The target was a DUF2634 domain-containing protein from Oscillospiraceae.

Target sequence (possibly a single domain): MDVKVANGDIAMTASGDYLYITDIEEAVQRVRISALTMKGDFVYDRELGTDYRGLSADDEMLCEKLDMLIKESCADICDTQVKVQSCENLIAVIRVSYRNNETTTEVDLSGILQ

Starting antibody Fv, numbered sequentially along each chain: VH: EVQLVESGGGLVQPGGSLRLSCAASGFTFSFYWMHWVRQAPGKGLEWVASIDPYSGSTSYADSVKGRFTISADTSKNTAYLQMNSLRAEDTAVYYCARAGPSIFGMGRFDYWGQGTLVTVSS VL: DIQMTQSPSSLSASVGDRVTITCRASQSINYALAWYQQKPGKAPKLLIYSASNLQSGVPSRFSGSRSGTDFTLTISSLQPEDFATYYCQQTYSIPATFGQGTKVEIK

This is the structural model for those sequences.
């Protein structure tokens, strides 16, 4: 039997901060924060976010590398899986799965990637 | 809880065909690239093929191009390797692996199946 | 294609020894290198990813490092359970290529 889901599930950031994740909309918000924050920029939690340094906007395998990188930065979000399905014009289209629900969000990385 | 289980290996004559399966569970299958890696007896690891089950995008090692086809059925959470025109040098244990998250690059093979033996012999 | 040249092909060492295995990439792969351990009859097991990151559950005696295109796996104090073959793999691009392996034998 799968683990029973209760309201108030706790999600942890890489820094150990706790968030209740109760539906897919909260998971999407957390994914967006993790993808749009450059790792190291938040002085109270330098592990929050994604380290995009070293990834060039013209990399021939950009979307695949973005997918792996964003998966890594989102790894601590409870019961959540992510997939970057496209990244044309530096807009990452991210599919988010939370407890058998799926949706899509878009993250504009043009101000972050070079 | 992530599990990958290969099946379909066996003995086949040169020129024959065989279809391998990799049944996946414990993760959202269409979210992860799947790979086949083989190991000839007493030899090292050789990457064979990859698929993104979401987009259907594939890639193949030169040694198998035109003979092997990787595919995925997301409704069954299963990746396949169709092997045609088999040769003695294709004799190997075939593993499937999932590409998991990574700080940089194309991911890490964080979960592997147990392998299935393919023997190509007269 | 990116070639991975791994050395040595085999080595023998005693329990407690420091063991070093190297892998050289034929071109820059930044930090995109993984190390795997494989015991006879078993699937490979991931030890190190992104050159120096220890996979969860892997003992801290394992470490990885990079100098340019040269990558090193180090076992700081060899244990009997470390008898295995070790492979590097570049994870920068497809085709993903492995080194030929290093067999570590315990004296």
């Amino acid at each position: 039997m799968d683990v029973k889901v209760a309201n108030g599930d706790i999600a942890m950031t890489a820094s150990g901060d706790y968030l209740y994740i109760t539906d897919i909309e909260e998971a999407v918000q957390r994914v967006r924060i993790s993808a749009l924050t450059m790792k190291g920029d938040f002085v109270y939690d330098r592990e929050l976010g994604t380290d995009y340094r070293g990834l060039s906007a013209d990399d021939e395998m950009l979307c695949e590398k973005l997918d792996m990188l964003i998966k890594e930065s989102c790894a601590d979000i409870c019961d959540t899986q992510v997939k970057v399905q496209s990244c044309e014009n530096l807009i990452a289209v991210i599919r988010v799965s939370y407890r058998n629900n799926e949706t899509t969000t878009e993250v504009d990385l043009s101000g972050i990637l070079q | 809880e992530v599990q990958l289980v290969e099946s379909g290996g066996g003995l086949v004559q040169p020129g024959g065909s065989l279809r391998l399966s990799c049944a996946a569970s414990g993760f959202t299958f269409s979210f992860y690239w799947m790979h086949w890696v083989r190991q000839a007896p007493g030899k090292g690891l050789e990457w064979v093929a990859s698929i993104d089950p979401y987009s259907g995008s594939t890639s193949y090692a030169d040694s198998v191009k035109g003979r092997f086809t990787i595919s995925a059925d997301t409704s069954k959470n299963t990746a396949y390797l169709q092997m045609n025109s088999l040769r003695a040098e294709d004799t190997a244990v075939y593993y499937c692996a999932r590409a998991g998250p990574s700080i940089f690059g194309m991911g890490r093979f964080d979960y592997w199946g147990q392998g299935t033996l393919v023997t190509v012999s007269s | 294609d990116i070639q991975m040249t791994q050395s040595p092909s085999s080595l023998s060492a005693s329990v407690g020894d420091r063991v070093t295995i190297t892998c050289r990439a034929s071109q820059s792969i930044n930090y995109a290198l993984a190390w795997y351990q494989q015991k006879p009859g078993k699937a490979p097991k991931l030890l190190i990813y992104s050159a120096s990151n220890l996979q969860s559950g892997v003992p801290s005696r394992f470490s990885g490092s990079r100098s340019g295109t040269d990558f090193t796996l180090t076992i700081s104090s060899l244990q009997p359970e470390d008898f295995a073959t070790y492979y590097c793999q570049q994870t920068y691009s497809i085709p993903a290529t492995f080194g030929q392996g290093t067999k570590v034998e315990i004296k």

All structures, and all judgments of whether binding rose, fell or held steady, were computed rather than measured.

## Trial 1: VH Y32L

The predicted grip of the Y32L variant on the target loosened sharply. In the parent, VH Tyr32 of CDR-H1 lay against Lys71 on a target helix. With leucine, the complex could not be modelled reliably. A flat aromatic ring probably supported the long lysine side chain better than a shorter, branched group could.

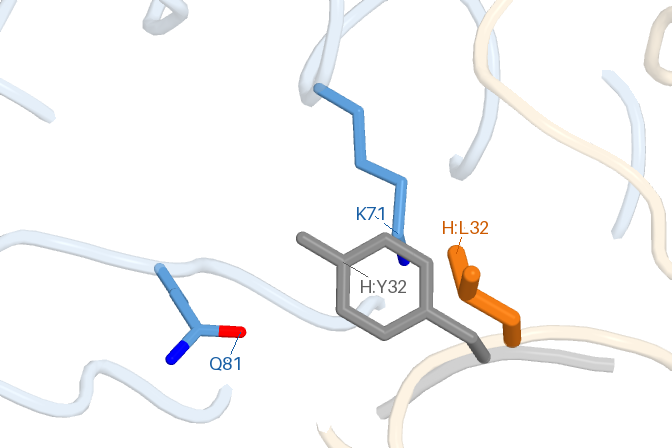
VH Y32L is shown beside target Lys71 and Gln81, with the old side chain in gray, the new one in orange and target residues in blue. These views use one predicted model apiece and draw its polar contacts as dashes; the text counts only contacts that most of the models share.

## Trial 2: VH F31S

Computed affinity after F31S stood far below that of the parent. VH Phe31 in CDR-H1 had packed against target Gln81, Val82, Lys83, Arg95, Val96, Ser97 and Glu102, while its backbone hydrogen-bonded to Lys71. The variant had no dependable binding geometry. Serine was presumably too small and polar to cover this broad patch of the target's strands.

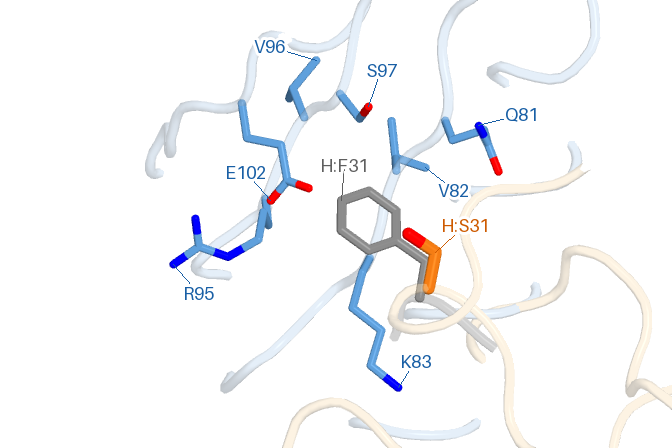
VH F31S is overlaid on the parent's pose, among target Gln81, Val82, Lys83, Arg95, Val96, Ser97 and Glu102.

## Trial 3: VH D52N

D52N brought a large predicted loss of affinity. VH Asp52 in CDR-H2 had formed a salt bridge with target Lys83, and the variant's placement on the target was uncertain. Asparagine is nearly the same size as aspartate but neutral, which suggested that the negative charge was what mattered.

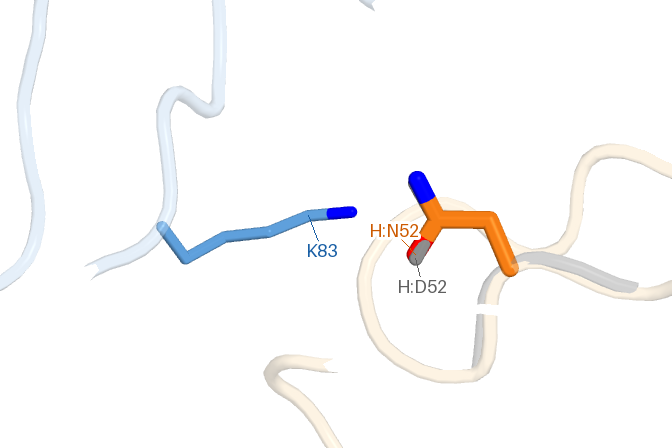
VH D52N is overlaid on the parent's pose, next to target Lys83.

## Trial 4: VH Y54F

With Y54F, the modelled hold on the target became much weaker. VH Tyr54 in CDR-H2 had both packed against target Gln85 and hydrogen-bonded to it. No trustworthy complex emerged for phenylalanine, which keeps the ring but lacks the hydroxyl. A wholly nonpolar ring may have been a poor neighbour for this polar stretch of strand.

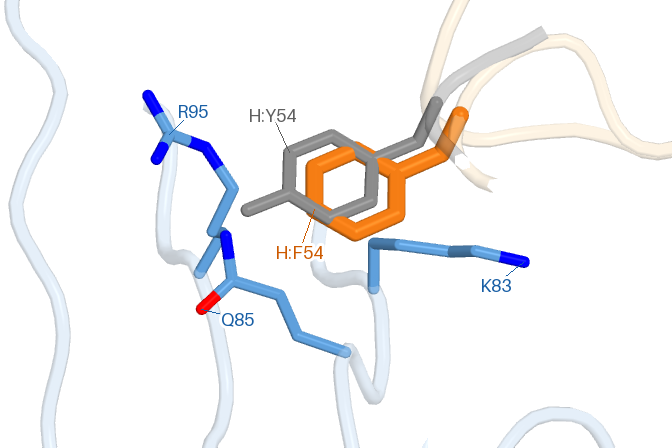
VH Y54F is shown with target Lys83, Gln85 and Arg95.

## Trial 5: VH S30T

Predicted affinity after S30T rose above that of the parent. VH Ser30 in CDR-H1 had only grazed target Lys83, whereas threonine hydrogen-bonded to target Arg95 through both backbone and side chain. Its extra methyl group may have held the hydroxyl in a more useful orientation. Nearby, the hydrogen bond to target Gln85 passed from VH Tyr54 to VH Asp52. The S30T variant became the parent.

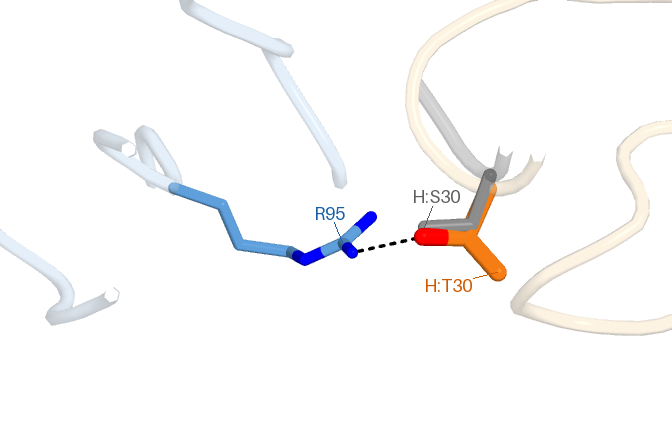
VH S30T is shown with target Arg95.

## Trial 6: VH T30G

The T30G variant showed a steep drop in computed affinity. The hydrogen bonds from VH Thr30 to target Arg95 gave way to a complex too uncertain to interpret. Glycine has no hydroxyl and makes a backbone more flexible, so it could have undermined both the side-chain and backbone interactions. Thr30 stayed.

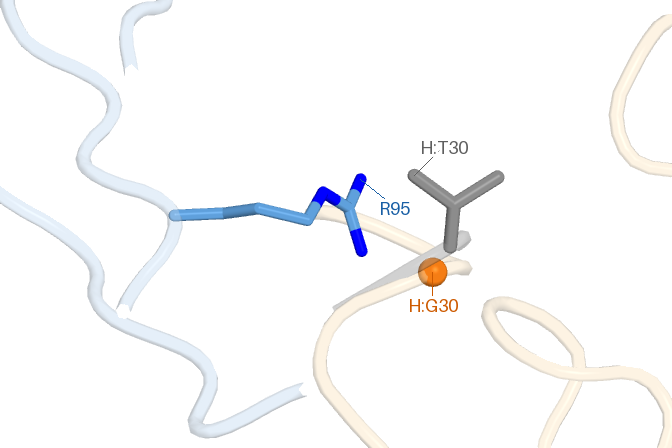
VH T30G is overlaid on the parent's pose, beside target Arg95.

## Trial 7: VH S102T

The grip of the S102T variant was predicted to slacken greatly. VH Ser102 in CDR-H3 had made a backbone-to-backbone hydrogen bond with Met68 on the target helix. Threonine packed against Met68 instead, and the bond between VH Asp52 and target Gln85 also disappeared. The added methyl group seemed to crowd a spot where the loop ran close to the helix.

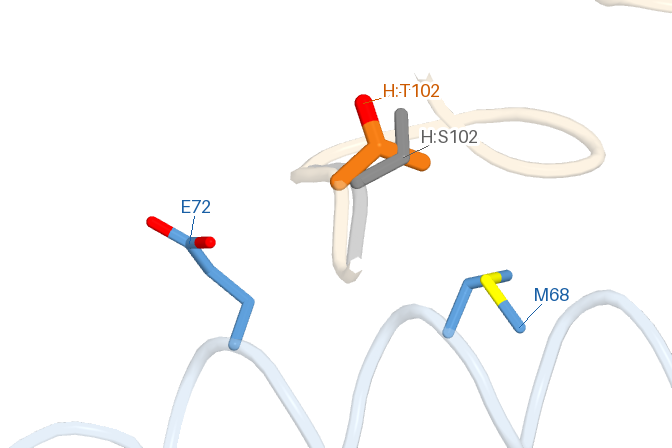
VH S102T is shown with target Met68 and Glu72.

## Trial 8: VH P101Y

Modelled affinity after P101Y fell well short of the parent's. VH Pro101 in CDR-H3 had rested on target Lys71 and Glu72, and the tyrosine variant could not be docked with any certainty. Proline is compact and restricts the backbone, so the mutation may have both disturbed the loop's shape and added more bulk than the site could take.

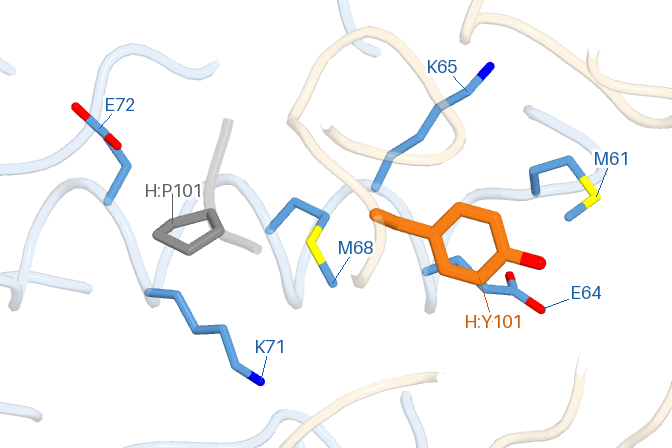
VH P101Y is overlaid on the parent's pose, with target Met61, Glu64, Lys65, Met68, Lys71 and Glu72.

## Trial 9: VH Y54S

Y54S gave a predicted gain in affinity. In this parent, VH Tyr54 packed against target Gln85 and Arg95 but no longer hydrogen-bonded to Gln85. Serine made only marginal contact with those residues and Lys83. Elsewhere, VH Trp33 gained packing against target Met68. VH Phe31 lost touch with target Val96, and the hydrogen bonds from VH Asp52 to target Gln85 and from VH Ser102 to target Met68 were gone.

These contacts did not readily explain the gain. Together with Y54F, the result suggested that a hydroxyl suited this polar site and the ring was dispensable, although the two mutations were tested in different parents. Y54S was carried forward alongside S30T.

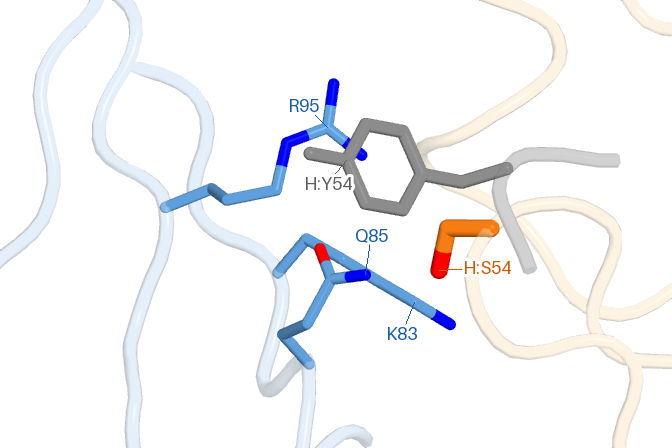
VH Y54S is shown with target Lys83, Gln85 and Arg95.

## Trial 10: VH F31K

The F31K variant was computed to hold the target far more loosely. VH Phe31 had still been packed across the target's strands, with its backbone bonded to Lys71, and lysine yielded no credible arrangement. A positive charge may have been unwelcome near target Lys83 and Arg95. Since neutral serine had also fared badly, loss of the broad hydrophobic ring was the simpler explanation.

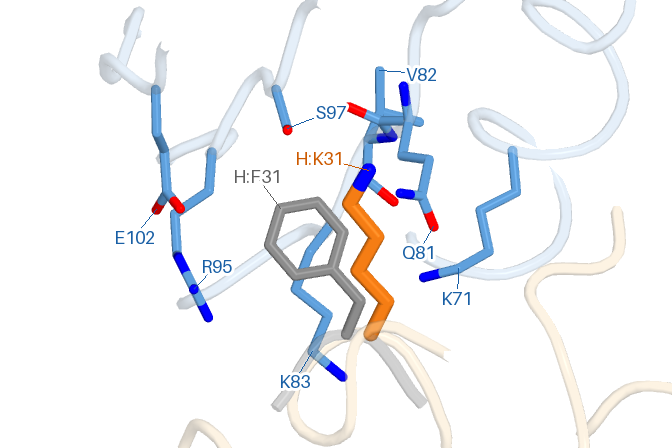
VH F31K is overlaid on the parent's pose, among target Lys71, Gln81, Val82, Lys83, Arg95, Ser97 and Glu102.

## Trial 11: VH S55D

Expected affinity after S55D lay far beneath that of the parent. VH Ser55 in CDR-H2 had just brushed target Gln85, and the aspartate variant's binding mode was unresolved. So faint a contact did not account for the loss. A new negative charge near VH Asp52 might have unsettled the loop.

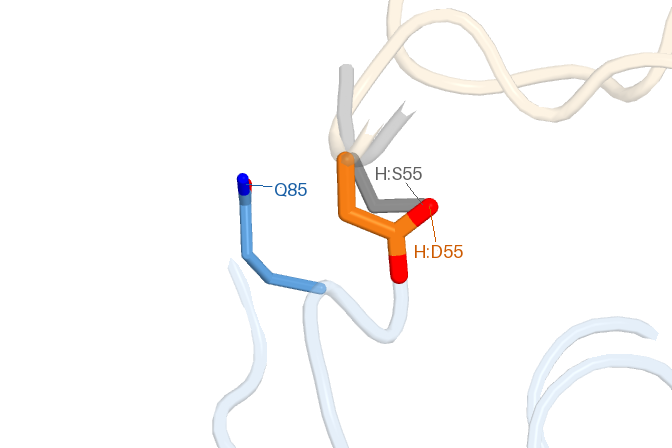
VH S55D is overlaid on the parent's pose, near target Gln85.

## Trial 12: VH S102L

S102L led to a major loss of predicted affinity. By now VH Ser102 made only light contact with target Met68, Leu69 and Glu72, yet leucine left the model without a well-defined complex. As with threonine, a larger side chain apparently did not fit between CDR-H3 and the helix.

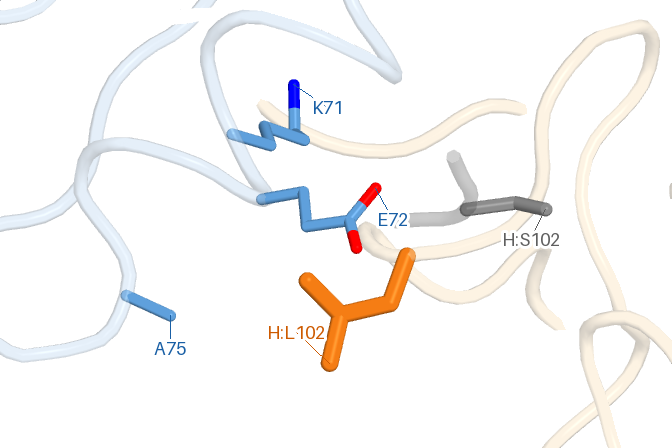
VH S102L is shown with target Lys71, Glu72 and Ala75.

## Trial 13: VH G107A

The modelled grip of the G107A variant weakened substantially. VH Gly107 in CDR-H3 had scarcely reached target Met68. Alanine packed against it, but the antibody shifted on the target: VH Trp33 lost its own contact with Met68, and VH Met106 came away from target Met61 and Glu64. Even a methyl group seemed enough to displace more useful packing.

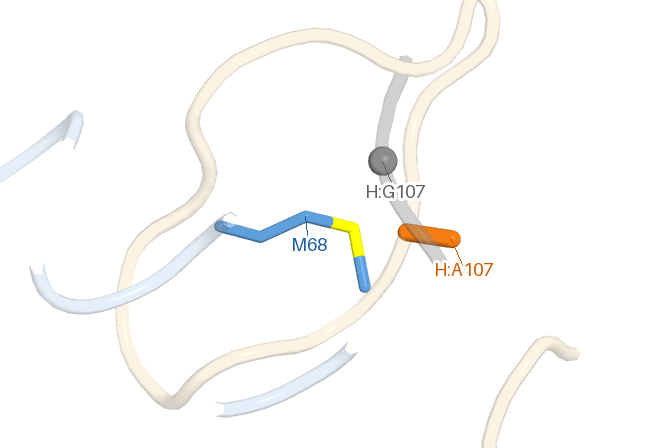
VH G107A is shown with target Met68.

## Trial 14: VH G107T

Computed affinity after G107T was much lower than the parent's. Where VH Gly107 had sat at the fringe of target Met68, threonine gave no convincing bound structure. This agreed with the alanine result: the position probably lacked room for a side chain, or needed a backbone conformation that glycine adopts most easily.

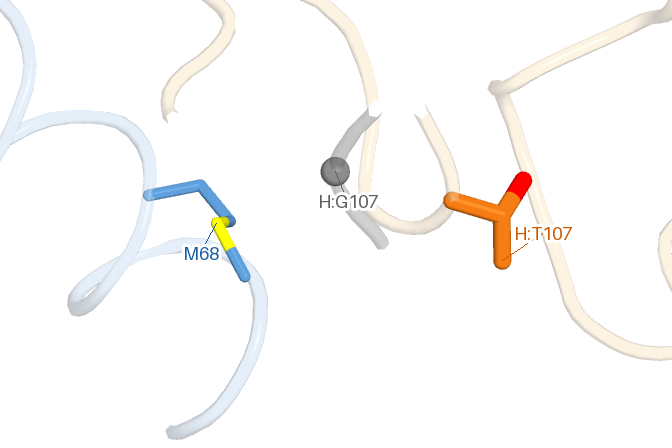
VH G107T is shown with target Met68.

## Trial 15: VH F104L

F104L left predicted affinity about level with the parent's. VH Phe104 in CDR-H3 had only skimmed Arg53 in a target loop, and leucine packed against the adjacent Gly54. This peripheral position appeared to accept either hydrophobic side chain. The parent was retained.

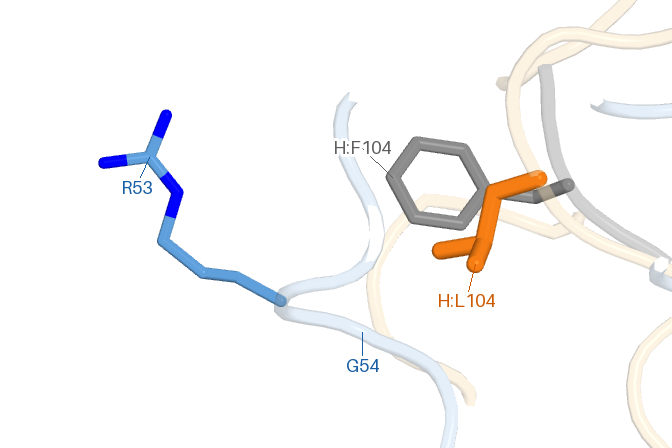
VH F104L is shown with target Arg53 and Gly54.

## The resulting design

The best design carried VH S30T+Y54S, with VL unchanged. Its interface was modelled with confidence, and its predicted binding was far better than that of the starting Fv.

Final sequence: VH: EVQLVESGGGLVQPGGSLRLSCAASGFTFTFYWMHWVRQAPGKGLEWVASIDPSSGSTSYADSVKGRFTISADTSKNTAYLQMNSLRAEDTAVYYCARAGPSIFGMGRFDYWGQGTLVTVSS VL: DIQMTQSPSSLSASVGDRVTITCRASQSINYALAWYQQKPGKAPKLLIYSASNLQSGVPSRFSGSRSGTDFTLTISSLQPEDFATYYCQQTYSIPATFGQGTKVEIK

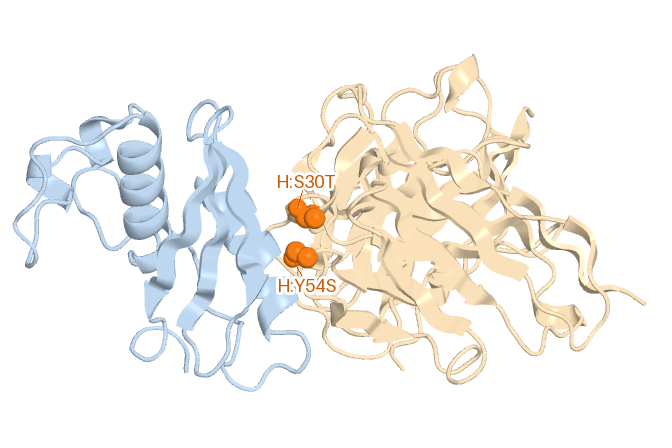
The whole final complex is shown with the target in pale blue, the antibody in pale orange and the side chains that differ from the start as orange spheres.

## What the predictions favored

On the target's strands, the predictions favored an aromatic ring at VH position 31, threonine at 30 to hydrogen-bond with Arg95, and a negative charge at 52 to pair with Lys83. VH Tyr32 bridged helix and strand, packing on Lys71 and hydrogen-bonding to Gln81 in the final model. Near target Gln85, small polar serines were preferred at VH 54 and 55.

Along the target helix, the models favored a compact CDR-H3, with Pro101 against Lys71 and Glu72, serine at 102 and glycine at 107. VH Trp33 covered target Glu64 and Met68, VH Met106 covered Met61 and Glu64, VL Ile94 packed on Met61, and the VL Tyr92 backbone bonded to Lys65. Those four antibody residues were never varied, so their importance was inferred from contacts alone.

The changes to avoid, according to the predictions, were removing the rings at VH 31 or 32, neutralizing Asp52, placing glycine at 30, phenylalanine at 54 or aspartate at 55, and adding bulk at 101, 102 or 107.